The target is a PRC-barrel domain-containing protein. The site is a stretch of beta strand with exposed hydrophobic side chains, an acidic loop leading into it and a helical segment just after it.

Target sequence: MMNISEFQMKDVVDVSNGKKLGSIGDIDINVTNGKIQAIIIGGSGRVLGFFGKEEEILIPWRNIVKIGEDVILVRLS

The binder is an antibody Fv that starts as: VH: QLQLQESGPGLVKPSETLTLTCTVSGGSISSLYYFWVWIRQPPGKGLEWIGHININGYTDYNPSLKSRVTVSVDTSKNQFSLKLNSVAATDTALYYCARAARRGGSLSADIWGQGTLVTVSS VL: QSALTQPASVSGSPGQSITISCTGTSSDVGGYEGFSWYQQHPGKAPELMIYKVSTRPSGVSDRFSGSKSGNTASLTISGLQAEDEADYYCSSNLDLTRIVFGGGTKLTVL

The two are predicted to dock like this:
């Protein structure tokens, strides 16, 4: 069982190249069915994307490979 | 530096399929951040979003066009394309390709092509 | 019938300040968080003037400023010049990625 704050503290890493994308800044939820549709890396607020870019990275939930203790692994290629 | 250029036919007959291609130069279409967007503008009228594609699988379309439209990307050619089926006179417009990113919770298109006029006429 | 409503036209004299409004007409909660503004001269492609409500891209004059109150965004042009005569479009998102444009406002400089 994991709460949102624990989820957002993990680093997001692209499994294809080992590149650290940043931490989750927001989560998109489909309010009709209660399912998470995407995670959002970077953007506004306290959590920025890799190297502080203002552009956000949207990762569909289906692209998450594994949620580990310290990292979230995603496949983007 | 990054530039977008639309290409395709200027005249299309009713009921046929319109296909447009946007060539990206000075940068890669394979990006985690950017959306590759099609927007049109009927003569004398406003801008209308058609649809877009993002390499992470975010493809979306204007609901009024969704049954007729497909946007696709060809990373080997650094191009993305618009396909609009069953065109009618109301599809006559300037068609723009653009690059956008989600910034501060919304998409902003910071780079635009010059636009290409497509006329639907018998 | 856009989800974003703009006046059809506005006018001003050189040196004046003018404001163009853009109001969300959808009742959906959570929409219209960010706003962008585009300038389009006749025969030219649109150019991004403001994004994130009030941020100017590099190269855009500080005579252009943006603001928001509730679901209404405003573009203000100070020190109006003849070359500011153009069509202006606001834009926002109805959801995560769905783009919507306002109907456009023609600015005339008298």
């Amino acid at each position: 069982m994991m709460n949102i704050s624990e989820f957002q503290m993990k680093d997001v890493v692209d499994v294809s190249n080992g590149k650290k994308l940043g931490s989750i800044g927001d989560i998109d939820i489909n309010v009709t069915n209660g399912k998470i549709q995407a995670i959002i890396i970077g953007g506004s607020g306290r959590v920025l994307g890799f190297f502080g870019k203002e552009e956000e990275i949207l990762i569909p939930w289906r692209n998450i490979v594994k949620i580990g203790e310290d990292v979230i692994l995603v496949r983007l290629s | 530096q990054l530039q977008l250029q639309e290409s395709g036919p200027g005249l299309v007959k009713p009921s046929e399929t319109l296909t447009l291609t946007c060539t990206v130069s000075g940068g890669s279409i394979s990006s985690l951040y950017y959306f590759w967007v099609w927007i049109r503008q009927p003569p004398g009228k406003g801008l209308e979003w058609i649809g877009h594609i993002n390499i992470n699988g975010y493809t979306d379309y204007n609901p009024s066009l969704k049954s007729r439209v497909t946007v696709s990307v060809d990373t080997s050619k650094n191009q993305f394309s618009l396909k609009l089926n069953s065109v009618a006179a109301t599809d006559t417009a300037l068609y723009y390709c653009a690059r956008a990113a989600r910034r501060g919770g919304s998409l902003s298109a910071d780079i635009w092509g010059q636009g290409t006029l497509v006329t639907v006429s018998s | 019938q856009s989800a974003l409503t703009q006046p059809a036209s506005v006018s001003g004299s050189p040196g004046q300040s003018i404001t163009i409004s853009c109001t969300g007409t959808s009742s959906d909660v959570g929409g219209y968080e960010g706003f962008s503004w585009y300038q389009q001269h006749p025969g030219k492609a649109p150019e991004l003037m403001i994004y994130k409500v009030s941020t100017r891209p590099s190269g855009v004059s500080d005579r252009f400023s943006g603001s928001k109150s509730g679901n209404t965004a405003s573009l203000t042009i100070s020190g109006l010049q003849a070359e500011d005569e153009a069509d202006y479009y606001c834009s926002s998102n109805l959801d995560l990625t769905r783009i919507v444009f306002g109907g456009g406002t023609k600015l005339t400089v008298l």

Numbering runs sequentially along each chain, with no antibody scheme. Every structure here is predicted, and each verdict on binding is computed from it, not measured. Each variant is compared with the parent, meaning the best design so far.

Variant 1 changes VH N to W at position 56, Y to W at 58 and R to H at 103, and computed binding goes down sharply. VH W56 spreads across target L21, I57, I59, L76 and their neighbours, but gives up the asparagine's hydrogen bond to the target L58 backbone, while VH L32 loses target I57 and L76. VH W58 keeps the tyrosine's contacts. VH H103 still touches target E54 and E55, without the arginine's salt bridges. The added surface apparently fails to repay these losses.

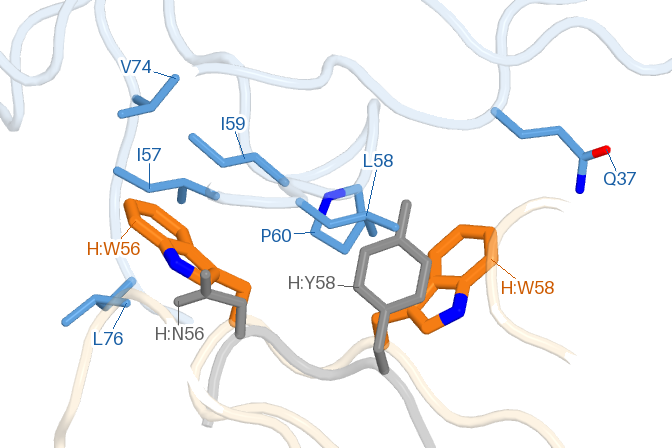
VH N to W at 56 and Y to W at 58 near target I57, L58, P60 and L76, with old side chains gray, new ones orange and target residues blue. Here and below, any dashes link polar atoms that lie close in one sampled model; the discussion ignores those that don't recur across predictions.

Variant 2 combines VH Y to L at position 33 and G to R at 104 with VL G to A at 31, and is predicted to bind much worse. In the parent, VH Y33 lies against target K53, E55 and I57, the VH G104 backbone hydrogen bonds to target E56, and VL G31 has no consistent contact. The variant cannot be placed reliably, so its contacts are unknown.

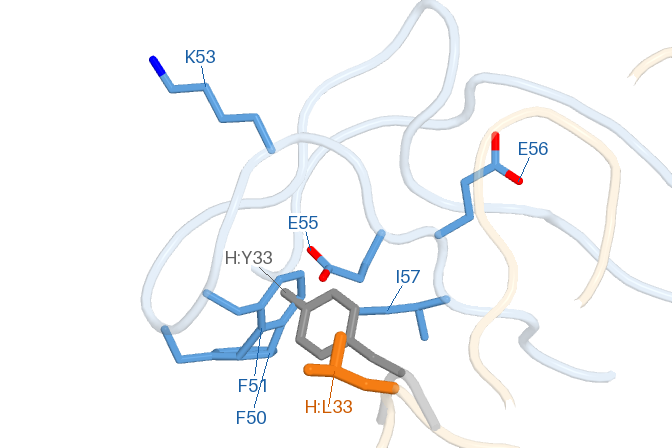
VH Y to L at 33, with target K53, E55 and I57.

Variant 3 makes VH L to I at position 32 and R to N at 102. The modelled interaction gets far weaker, with no dependable binding geometry. The parent's VH L32 touches target I57 and L76, while VH R102 holds target E56 by both a backbone hydrogen bond and a salt bridge. Neutral asparagine cannot form that bridge, making it the likelier cause.

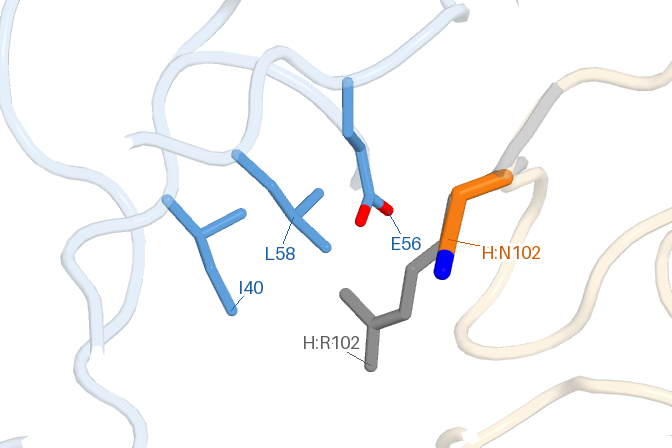
VH R to N at 102, overlaid on the parent's pose beside target I40, E56 and L58.

Variant 4, with VH N to K at position 56, VH A to Y at 101 and VL Y to K at 51, is predicted to be very damaging. No trustworthy complex emerges. The edits remove the side chains that hydrogen bond to target L58 (VH N56) and E54 (VL Y51), and put a large ring where VH A101 meets target E55. Any of these could be responsible.

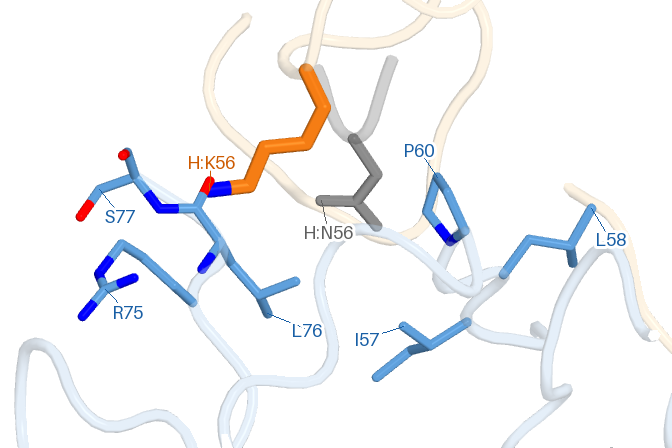
VH N to K at 56, superimposed on the parent's pose near target I57, L58 and P60.

Variant 5 takes VH Y to L at position 33 and G to R at 104, and computed binding drops steeply. Its placement is uncertain too, so variant 2 did not need its VL edit to lose ground. Arginine looks attractive beside target E56, but the parent's contact uses the backbone, which may need glycine's flexibility. Losing the VH Y33 ring could also contribute.

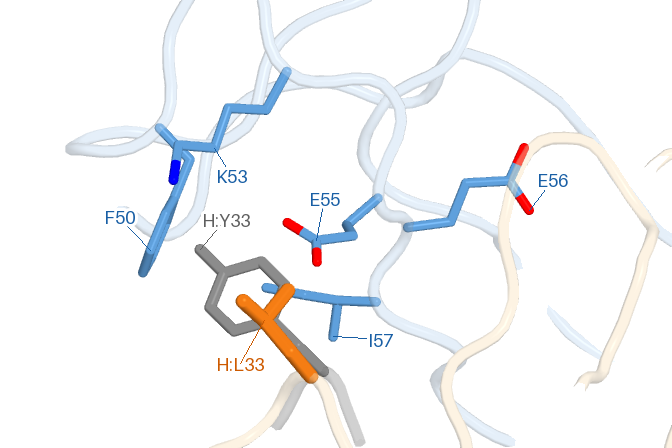
VH Y to L at 33 among target F50, K53, E55 and I57.

Variant 6 has VH F to Y at position 35, VH G to E at 104 and VL Y to F at 51, a set expected to hurt badly. Without a credible pose, only the parent offers clues. VH F35 just grazes target L58. Glutamate at VH 104 would bring like charge near target E56, and phenylalanine at VL 51 lacks the hydroxyl for hydrogen bonding to target E54.

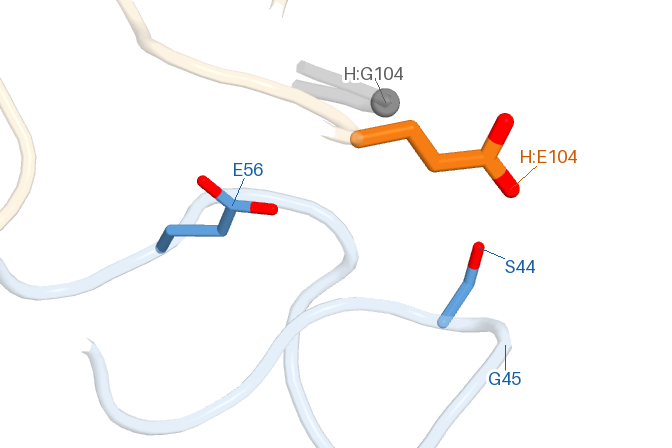
VH G to E at 104, with target S44, G45 and E56.

Variant 7 carries VH S to N at position 31, VH L to G at 32 and VL I to L at 99. It is predicted to bind far worse, and its docking is unresolved. Of the replaced residues, only VH L32 steadily touches the target, so losing its hydrophobic cover over target I57 and L76 is the simplest inference.

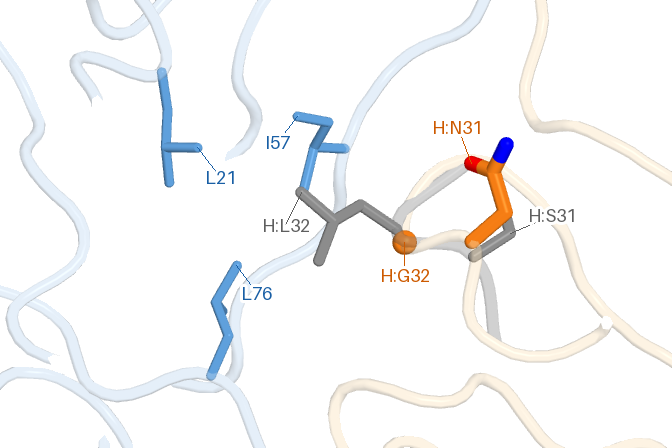
VH L to G at 32 and S to N at 31, near target L21, I57 and L76.

Variant 8 pairs VH R to N at position 103 with VL K to N at 52, and the modelled interaction gets much weaker. In the parent, VH R103 forms salt bridges with target E54 and E55, and VL K52 with target E54. The new arrangement is unclear, but removing both positive charges probably leaves the acidic loop poorly complemented.

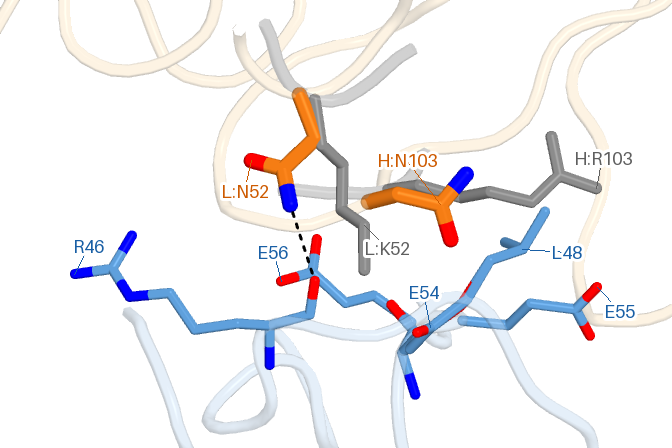
VH R to N at 103 and VL K to N at 52, with target E54, E55 and E56.

Variant 9 makes VH Y to D at position 33, VH G to R at 104 and VL L to I at 96. Computed binding goes down heavily, and no reliable complex is available to inspect. Besides replacing the glycine again, it puts an acid near target E55 and reshapes the VL side chain that rests on target D28 and L58. These effects cannot be separated.

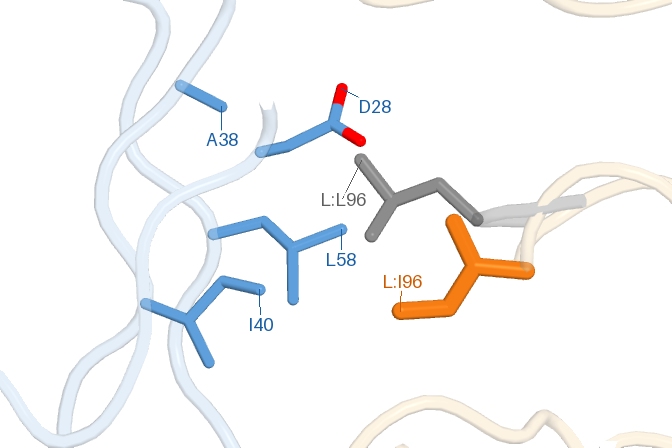
VL L to I at 96, laid over the parent's pose by target D28, I40 and L58.

Variant 10 changes VH L to F at position 32, Y to N at 33 and Y to F at 58, and is predicted to bind worse. VH F32 keeps target L76 and VH N33 keeps target E55, but neither reaches target I57 any longer. VH F58 retains target A38, L58 and P60 and adds I59. Uncovering I57 is a plausible cost, as is the missing hydroxyl at VH 58.

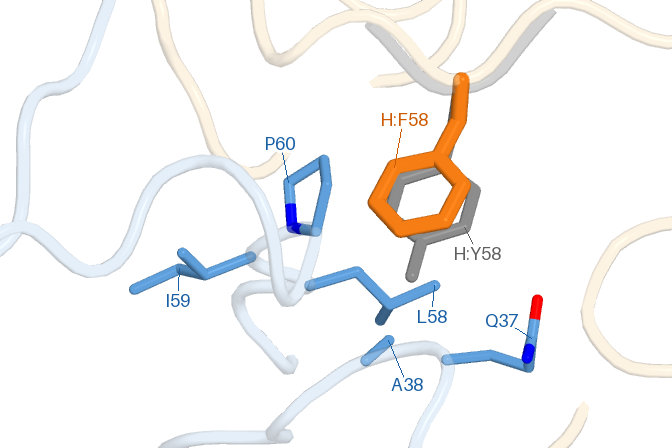
VH Y to F at 58, with target A38, L58, I59 and P60.

Variant 11, VH Y to W at position 58 plus A to K at 101, is expected to hurt. VH W58 touches the same residues as the tyrosine. VH K101 turns a simple contact with target E55 into a salt bridge, while VH R103 loses its own bridge to that glutamate. This exchange does not clearly explain the decline.

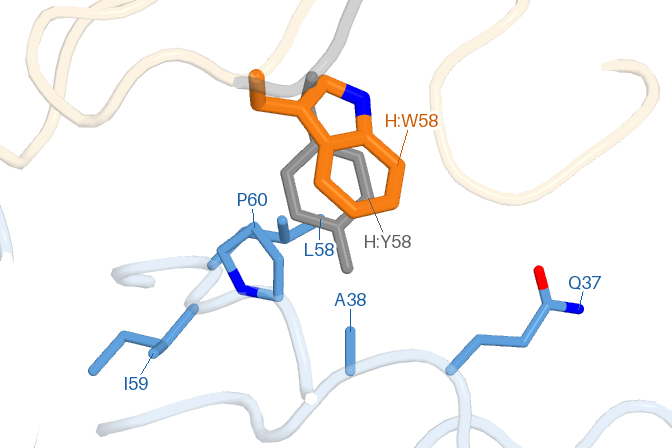
VH Y to W at 58, beside target A38, L58 and P60.

Variant 12 makes VH Y to R at position 34 and G to F at 105, which is predicted to be severely damaging. The parent's VH Y34 only brushes target K53 and E55, whereas the VH G105 backbone hydrogen bonds to target E56. A bulky ring may disturb that part of CDR-H3, though the variant's pose is too uncertain to tell.

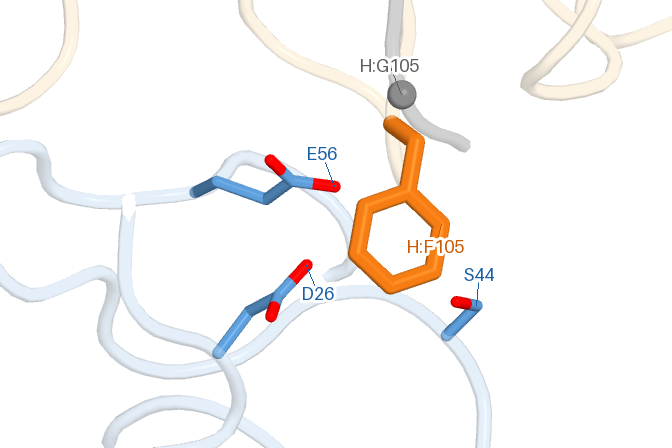
VH G to F at 105, overlaid on the parent's pose with target D26, S44 and E56.

Variant 13 makes VH L to I at position 32 and Y to K at 34, and computed binding goes up. VH I32 preserves the contacts with target I57 and L76, which adds to the suspicion that VH 102 was the problem in variant 3. VH K34 replaces a marginal contact with a salt bridge to target E55. VH R103 loses its bridge to E55, and VH N56 gains a backbone hydrogen bond to target N63. Variant 11 had a similar handover at E55, so where the lysine sits may matter, but neither edit is tested alone. Both carry forward in the new parent.

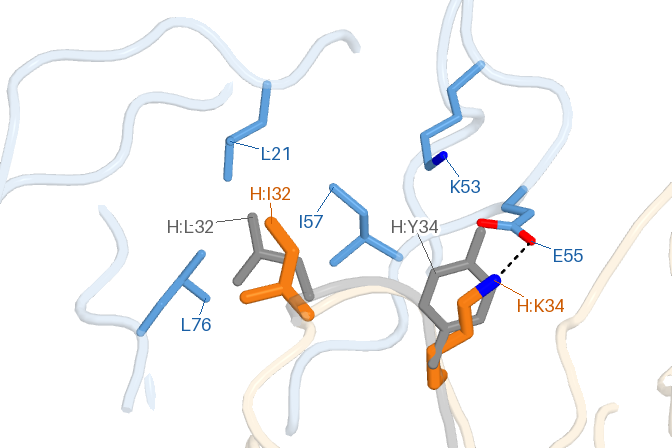
VH L to I at 32 and Y to K at 34, with target E55, I57 and L76.

Variant 14 adds VH Y to N at position 33, VH N to P at 56 and VL S to D at 54, and the modelled interaction gets stronger. VH N33 trades the tyrosine's broad contact for a hydrogen bond to target E55, and both it and VH I32 now touch target F51. VH P56 gives up the hydrogen bond to target L58 and the contact with P60, but meets I59 and keeps the backbone bond to N63. Its compact ring plausibly suits this hydrophobic strand. VL 54 has no stable target contact before or after. VH N33 also appeared in variant 10, so its value may depend on its neighbours. This variant becomes the parent, with all three edits.

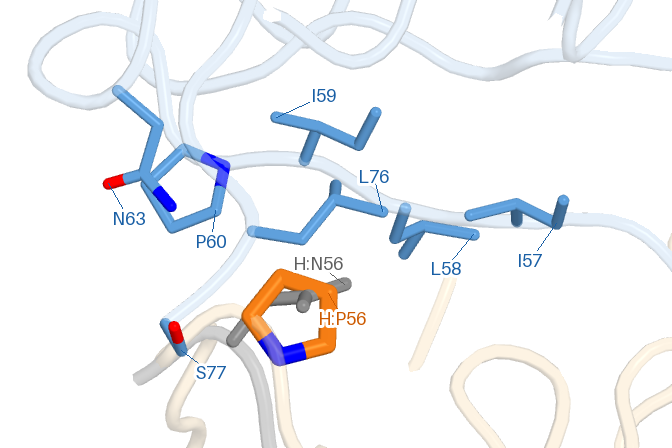
VH N to P at 56, with target L58, I59, P60 and N63.

Variant 15 changes VH N to H at position 33, G to M at 57 and R to F at 103, and is predicted to bind much worse. VH H33 touches target E55 and I57, but loses the hydrogen bond and the F51 contact. VH M57 keeps the backbone bond to target R62, and VH F103 stays against target E54 and E55 with no charge to offer. Hydrogen bonds also vanish from VH N54, P56 and Y58 to target L58, N63 and D28 respectively, suggesting that CDR-H2 sits less well.

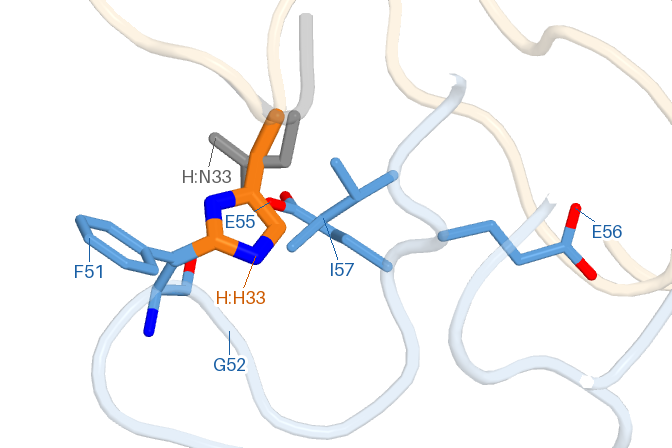
VH N to H at 33, with target F51, E55 and I57.

The best design overall is variant 14, which differs from the start by VH I32, N33, K34 and P56 and VL D54. It is predicted to bind far better than the start, with moderate confidence in the modelled interface.

Its sequence: VH: QLQLQESGPGLVKPSETLTLTCTVSGGSISSINKFWVWIRQPPGKGLEWIGHINIPGYTDYNPSLKSRVTVSVDTSKNQFSLKLNSVAATDTALYYCARAARRGGSLSADIWGQGTLVTVSS VL: QSALTQPASVSGSPGQSITISCTGTSSDVGGYEGFSWYQQHPGKAPELMIYKVDTRPSGVSDRFSGSKSGNTASLTISGLQAEDEADYYCSSNLDLTRIVFGGGTKLTVL

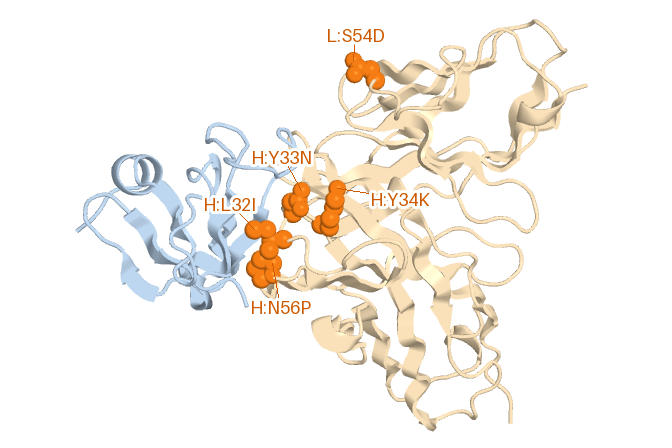
The final complex, with the target pale blue, the binder pale orange and side chains that differ from the start as orange spheres.

For this target, the predictions favor positive charges and hydrogen bond donors around the acidic loop: VL Y51 and K52 at target E54, VH N33 and K34 at target E55, VH R102 at target E56, and VH R103 alongside. They favor modest hydrophobic side chains nearby, with VH I32 against target F51, I57 and L76, VH P56 against target I59, and VL L96 against target I40. Tyrosine at VH 58 both covers target A38, L58 and P60 and hydrogen bonds to D28. Glycines at VH 104 and 105 present their backbone to target E56.

Since the edits came in groups, the cautions are inferences. The predictions argue against replacing those glycines, neutralizing the CDR-H3 arginines, placing acids beside the target's glutamates, stripping the side chain from VH 32, or putting large residues at VH 56 and 101.